# Substitutions at the interface of a nanobody and a receiver domain protein

## The starting interface

The starting design was a 116-residue nanobody (VHH) modelled against a response regulator receiver domain-containing protein from Sphingobacteriaceae.

Target sequence: MKNSKKHKILVIEDDADVLATIESILTVKGFDVYTSSTGLDAMSLVEEKKPSLVITDIFLGDVDGRIICQSIKNNPQTSHIPIIIISGKPEIYNTIQHVGANDVVLKPFNHETLLQRVERQLCA

Starting design: QLQLVESGGGLVQAGGSLRLSCTASGSYTIMGWFRQGPGKEREFVAWIIGSNGVTYYADSVKGRFTISRDNAKNTLYLQMNSLKSEDTAVYYCAAVEADPTRRAVWGKGTRVTVSS

Computed backbone of the complex, before any changes:
């Protein structure tokens, strides 16, 4: 990254082990990480913390991460924020583009792949 | 303890209207409405987000449903117009407790049945 300032990343994932893993990977690399396990408070966190990047799973129990993506992208105050969707289902690549996501990472993913995708969005 | 109470459900003919309300006791942010139809998973209907009150709707209800809130009464509303049989579901209100807990809280639901 070109600047020494911490980027704020919001991670939305209902699987506690996956969420903890992503949080650990990003925290070790010096990012400032905020988490949501349900997605219900995701938009409040976006407004309050103003993250530089959002990472969201599609299937968050009762919440669909595509709705979070659409909500962010349809709001002019937040539409600039890049969004990486994580998914275990490769067949949804075509439908994810219609919600305005910037990237998709398939589960399972290795730590290097996740970091490369994150850094690409933050340095773009 | 935080409690959410939904009301306004009932039986209505297709093309009709209903207004749901969700009132809470305690300190929290009321977020929106979800529904669960027969044999289906719970799905998003609408939410109203942030201090500026920006609204979002599922595609299946856009133009027919309107979400609103009254902060003074700590109440969330869902005006449902032009109802269809596929709108038949139990409708749930969702909220999040204030910091630091941010725990998700669901109401018990109110049943809407749309008859043809």

Residues are numbered sequentially along each chain, not by an antibody scheme. All structures were predicted, and every outcome came from comparing computed interfaces rather than from measurement.

The binder lay across a largely helical surface. Its F34, F44, W47 and I49 covered a hydrophobic patch formed by target L40, M43, V63, I67 and I68. On one side, binder R102 formed salt bridges with target D41 and E48. On the other, binder S51, N52 and Y56 hydrogen-bonded to a polar rim, at target E47, Q77 and S71 respectively.

## The hydrophobic patch and the rim around target S71

W47Y replaced a binder tryptophan that rested on target I67 and I68 and hydrogen-bonded to S71. In its presence, predicted binding appeared greatly diminished relative to the start. The variant could not be placed reliably, suggesting that tyrosine did not reproduce the indole's combination of a broad nonpolar face and a well-positioned donor.

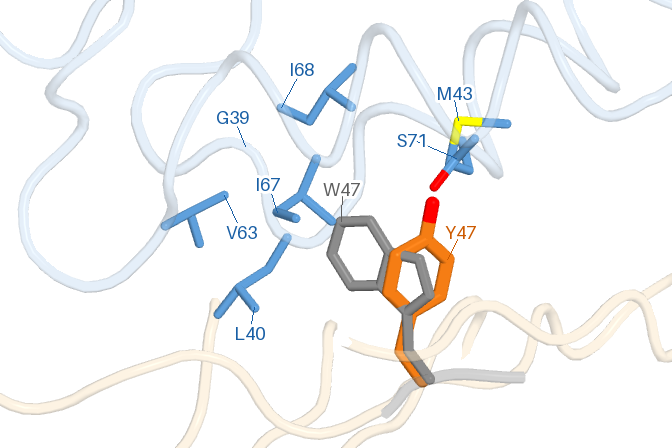
W47Y is overlaid on the earlier pose near target I67, I68 and S71, with the old side chain gray, the new one orange and target residues blue. Each close-up shows one of several predicted models, with close polar atoms joined by dashes; a bond that most other predictions lack is treated as absent in the text.

Y56S removed a binder ring that lay against target S71 and hydrogen-bonded to its backbone. The modelled complex was likely much looser than with the starting design. No dependable pose emerged, and serine may have been too short to cover this part of the rim.

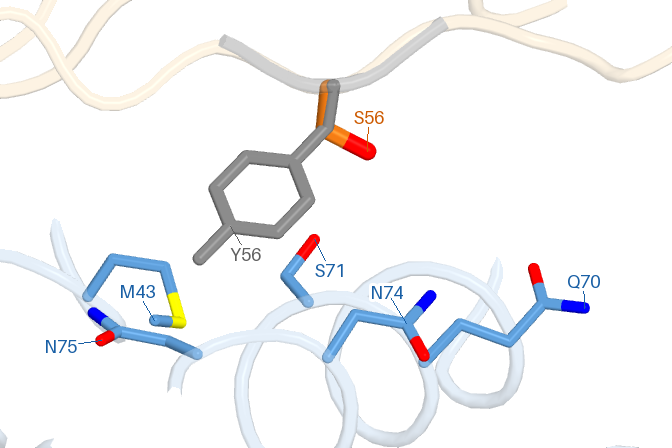
Y56S is overlaid on the earlier pose beside target Q70, S71 and N74.

V54Y enlarged a binder valine that only grazed target N75. When it was introduced, the predicted complex was tighter, and this design became the current lead. The tyrosine packed against target N74 and N75 and hydrogen-bonded to the N74 backbone, apparently spanning a gap that valine could not.

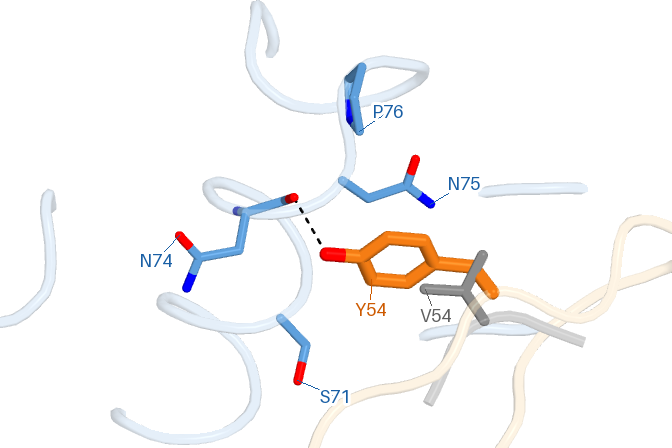
V54Y is shown with target N74, N75 and P76.

Y54Q exchanged that tyrosine, with its contacts to target N74 and N75, for a flexible amide. For this variant, predicted affinity declined sharply. Its placement was uncertain, but the loss suggested that hydrogen-bonding ability could not replace the ring's packing surface.

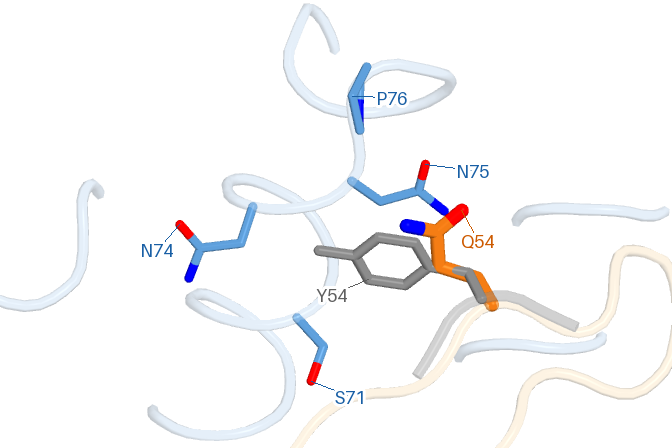
Y54Q is overlaid on the earlier pose near target N74 and N75.

Y56W enlarged a binder residue that, in the current lead, touched target I67, Q70, S71 and N74 and hydrogen-bonded to Q70. The computed outcome for engagement of the target was a large loss. No convincing arrangement was found, perhaps because the indole was too bulky for the site.

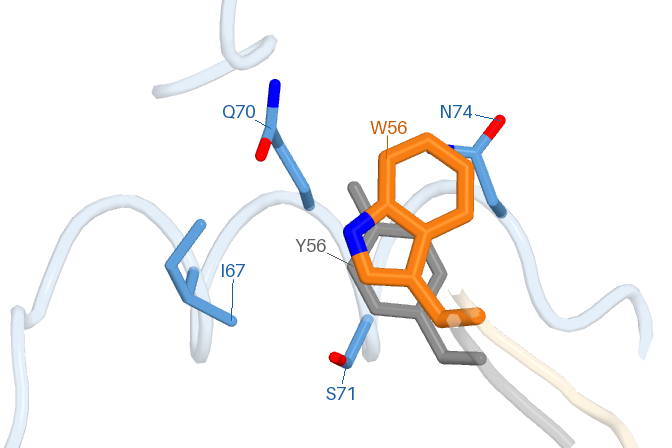
Y56W is shown among target I67, Q70, S71 and N74.

Y56R put a positive charge in place of the same tyrosine beside target Q70. With arginine present, predicted binding appeared much weaker. The binder had no well-defined position, and the uncharged target residues around this site probably offered the arginine little compensation.

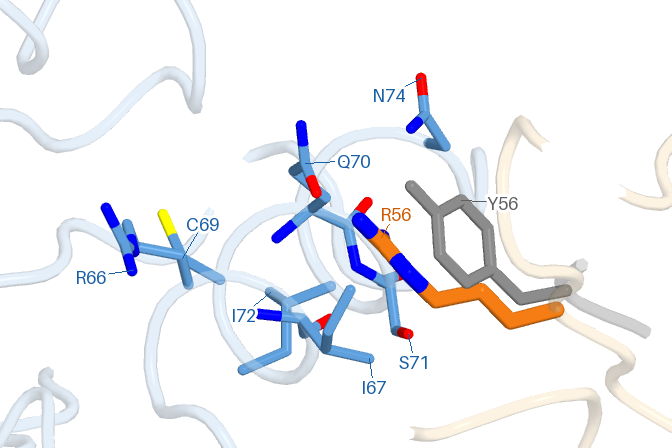
Y56R is overlaid on the earlier pose near target R66, I67 and Q70.

## Binder positions 47 to 56, facing target E47 and S71

N52S shortened a binder asparagine that hydrogen-bonded to target Q77. The modelled complex was likely tighter than with the current lead, and N52S was carried forward alongside V54Y. Serine bonded to target E47 through both its backbone and its side chain, suggesting that a small polar residue let the loop approach the carboxylate.

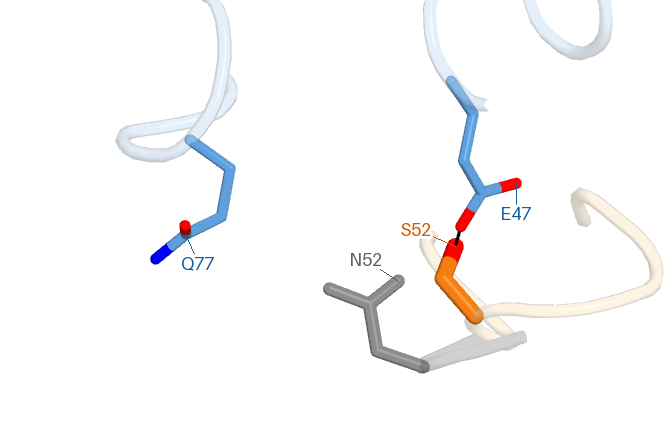
N52S is shown with target E47 and Q77.

G50A added a methyl group to a binder glycine that had no consistent target contact. When it was introduced, the predicted complex was weaker. Alanine made no consistent contact either, but binder W47 lost its contact with target I67 and its bond to S71 while gaining L40, and other contacts shifted. Glycine may have allowed a local shape that seated its neighbours better.

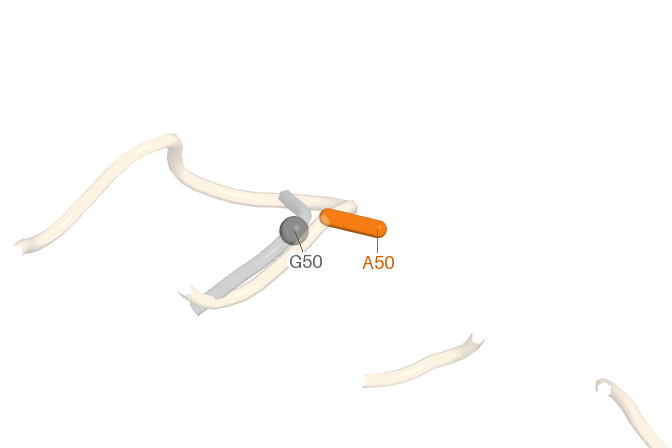
G50A is shown with no target residue close enough to be drawn.

W47H reduced the binder ring that now covered target M43, I67, I68 and S71 and bonded to S71. The predicted outcome for engagement was a severe loss. The complex had no reliable geometry. Histidine, like tyrosine, can donate a hydrogen bond, so the indole's size and shape probably mattered.

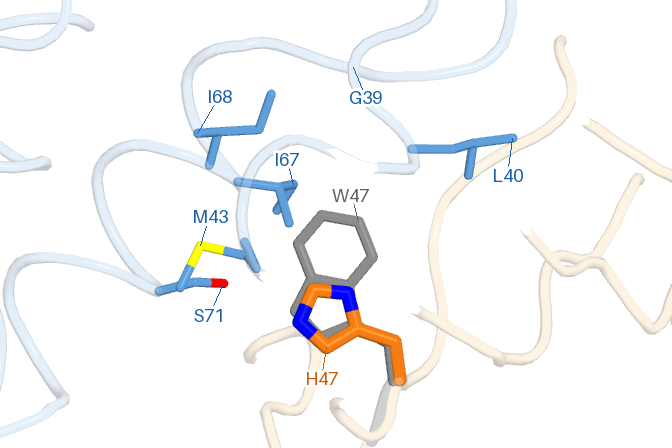
W47H is overlaid on the earlier pose near target M43, I67 and S71.

S51R and Y56R together replaced the binder's hydrogen-bonding partners for target E47 and Q70 at those positions. For this variant, computed affinity fell steeply, and no pose could be trusted. Y56R had been damaging alone, so the effect of S51R remained unresolved.

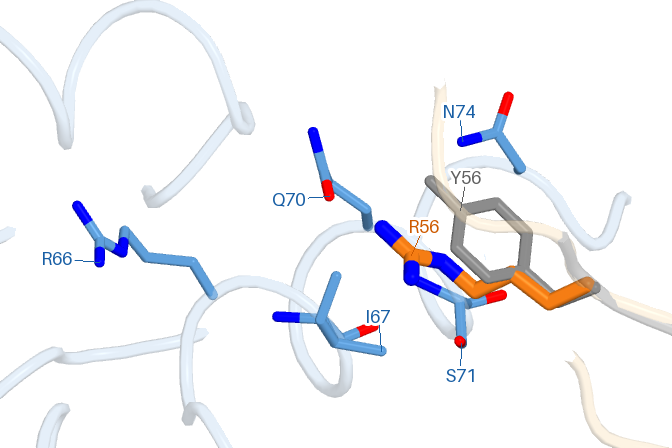
Y56R from the double variant is overlaid on the earlier pose beside target R66, Q70 and S71.

W47Y and Y54N changed both the binder tryptophan on the hydrophobic patch and the tyrosine that now packed against target N75 and bonded to its backbone. In their presence, predicted binding appeared greatly diminished, with no settled placement. The earlier W47Y result could account for this without any contribution from Y54N.

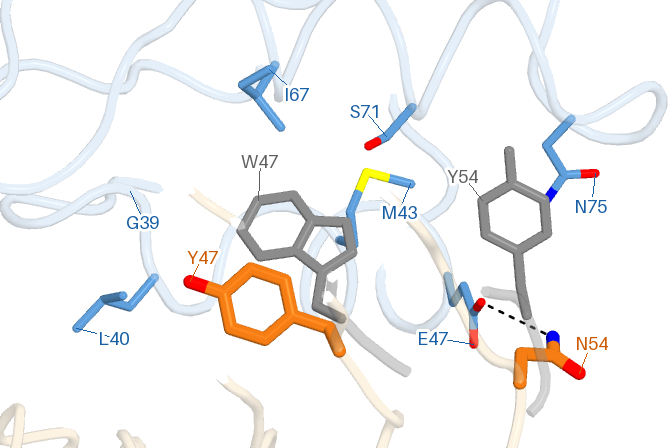
W47Y and Y54N are shown with target M43, I67, S71 and N75.

S52L replaced the binder serine bonded to target E47 with a larger, nonpolar residue. The modelled complex was likely far looser than with the current lead. Leucine lost those bonds and only brushed target Q77, consistent with a site better suited to small polar side chains.

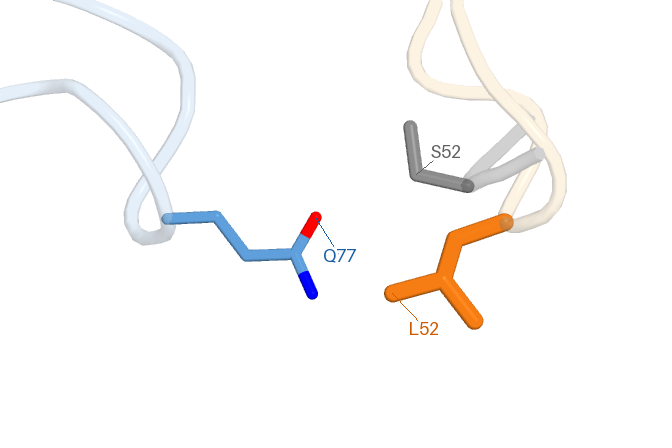
S52L is shown near target Q77, with the previous binder overlaid on the new pose.

Y56A removed the binder ring lying along target I67, Q70, S71 and N74. When it was introduced, the predicted complex was much weaker. Alanine scarcely reached target S71, while binder W47 gained contact with target V63 and binder R42 left target D62. As with serine, insufficient reach was a plausible cause.

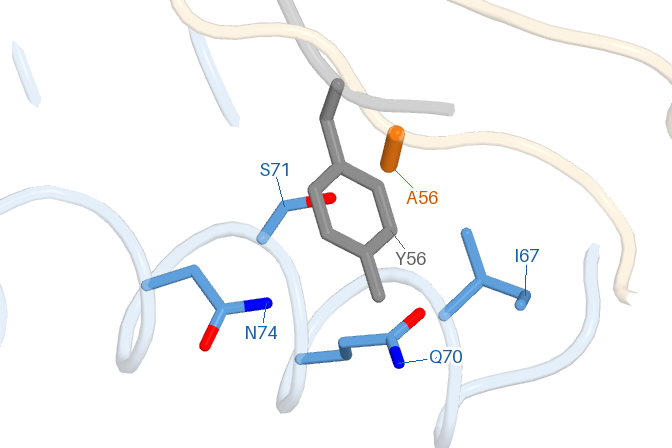
Y56A is shown among target I67, Q70, S71 and N74.

Y56T put a branched, hydroxyl-bearing residue in place of the same tyrosine and its bond to target Q70. For this variant, predicted affinity declined, though less than with alanine. Threonine touched target Q70 and hydrogen-bonded to S71, which may have partly compensated for the missing ring.

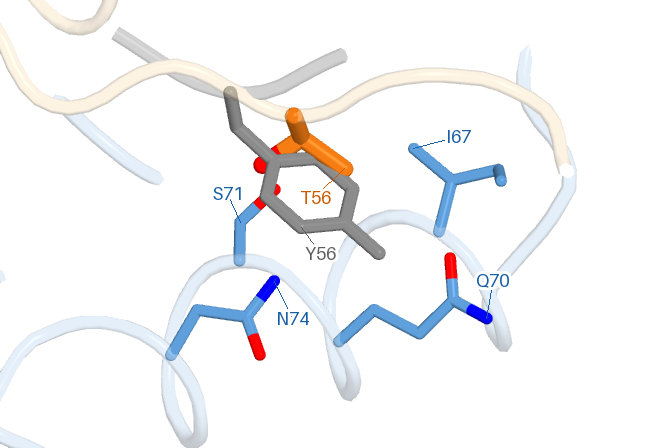
Y56T is shown beside target Q70 and S71.

Y56Q and A104T changed that tyrosine together with a binder alanine resting on target T38. The computed outcome for engagement was an improvement, and both substitutions entered the current lead. Glutamine kept the hydrogen bond to target Q70 and packed against Q70 and S71, whereas threonine only grazed target L40.

Elsewhere, binder T29, I30 and F34 gained contacts with target E48, M43 and D62 respectively. Binder S52 lost a bond to target E47, and binder R42 and V96 lost packing against target D62 and D41. A neutral polar side chain with adequate reach may have suited position 56, but neither substitution was tested alone, so the gain belonged to the pair.

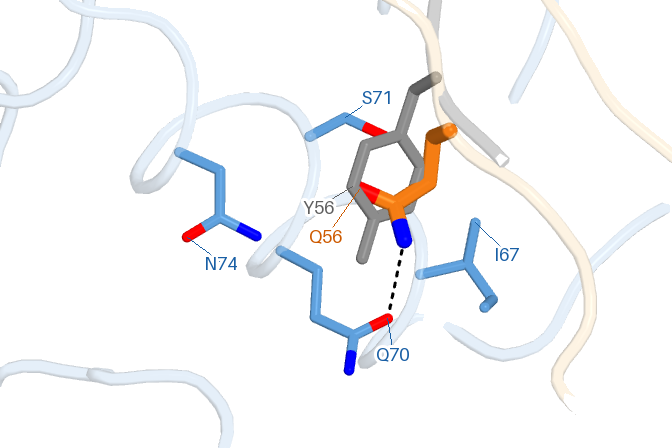
Y56Q is shown among target I67, Q70, S71 and N74.

## The acidic edge and the adjoining hydrophobic patch

A94W and R102Y altered a binder alanine in marginal contact with target L40 and the arginine that bridged target D41 and E48. That arginine also hydrogen-bonded to target S44 and the D41 backbone, and packed against S44 and L45. With both substitutions present, predicted binding appeared severely diminished. No reliable pose remained, and either lost charge pairing or crowding by tryptophan could have been responsible.

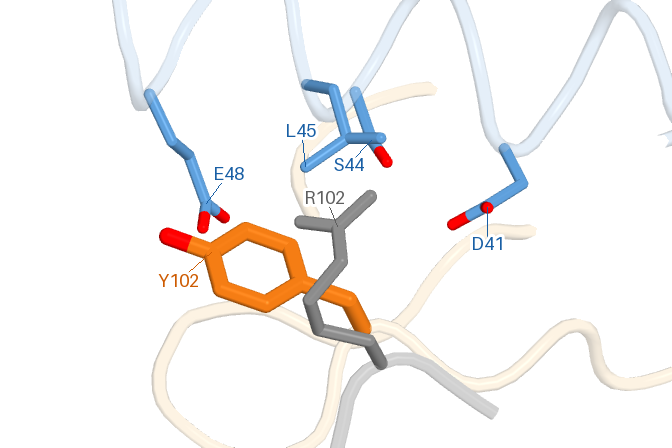
R102Y is overlaid on the earlier pose near target D41, S44 and E48.

Y54L and R102S replaced the binder tyrosine on target N74 and N75 and the arginine between target D41 and E48. The modelled complex was likely much looser than with the current lead, and its arrangement was uncertain. Polar contacts were presumably lost at both sites, but their contributions could not be separated.

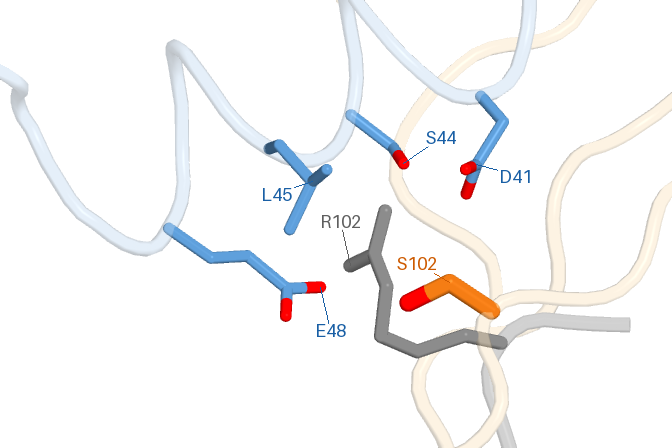
R102S is overlaid on the earlier pose beside target D41, L45 and E48.

W47Y was combined with S51R. In the current lead, binder W47 touched target G39, L40, M43, V63, I67 and S71, while binder S51 only skimmed target E47 and Q77. When the pair was introduced, the predicted complex was far weaker and could not be positioned with confidence. This matched the other replacements of W47 and again left the role of S51R open.

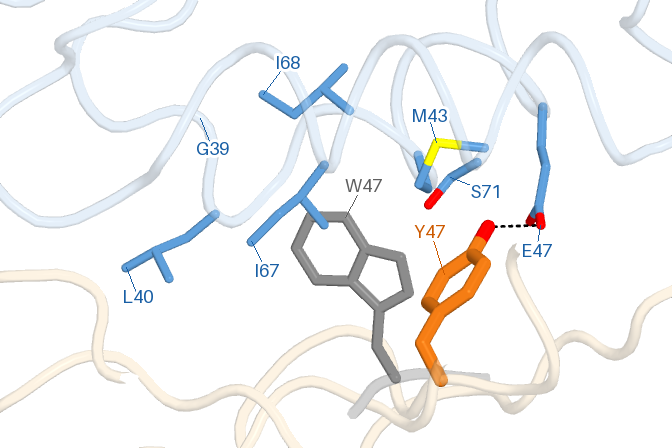
W47Y is shown with target L40, M43, I67 and S71.

R102E reversed the charge of the binder residue paired with target D41 and E48. For this variant, predicted affinity dropped sharply. No credible pose was obtained, probably because glutamate replaced the salt bridges with repulsion.

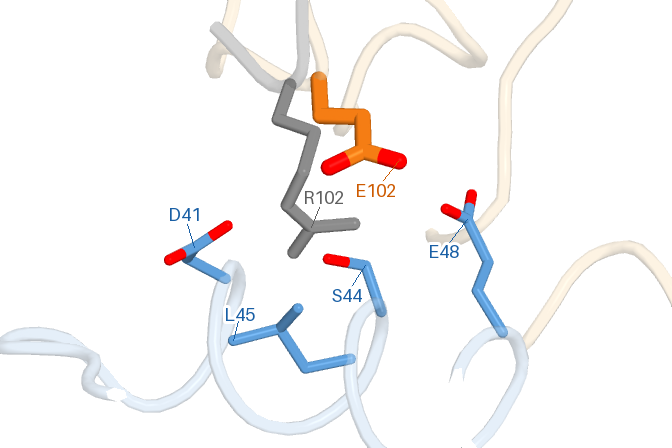
R102E is overlaid on the earlier pose near target D41, S44 and E48.

## The interface as a whole

The best design carried N52S, V54Y, Y56Q and A104T. Its predicted binding was far better than that of the start, although the modelled interface was only moderately confident.

Final design: QLQLVESGGGLVQAGGSLRLSCTASGSYTIMGWFRQGPGKEREFVAWIIGSSGYTQYADSVKGRFTISRDNAKNTLYLQMNSLKSEDTAVYYCAAVEADPTRRTVWGKGTRVTVSS

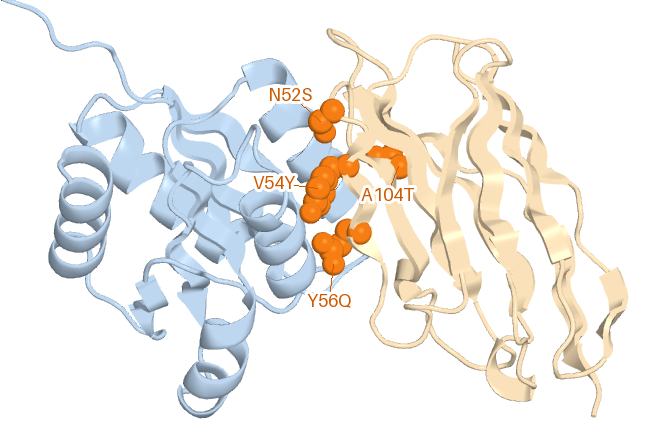
The final complex is shown with the target pale blue, the binder pale orange and the side chains that differ from the start as orange spheres.

The predictions favored a hydrophobic centre flanked by specific polar contacts. Binder W47 covered the patch around target L40, M43, V63 and I67 and bonded to S71, supported by binder I30, F34, F44 and V96. Binder R102 supplied a long, positively charged side chain to target D41 and E48. Every design with a smaller ring at 47 or without arginine at 102 fared much worse, although only the charge reversal isolated position 102.

Along the polar rim, the predictions favored glycine at binder position 50, serine at 52 and tyrosine at 54 against target N74 and N75. The serine's partner shifted from target E47 to N75 in the final design, so its small size and polarity may have mattered more than any one bond. Position 56 did best with a neutral side chain able to hydrogen-bond to target Q70, either tyrosine or, together with A104T, glutamine. The models disfavored leucine at 52, glutamine at 54, and short, oversized or positively charged residues at 56.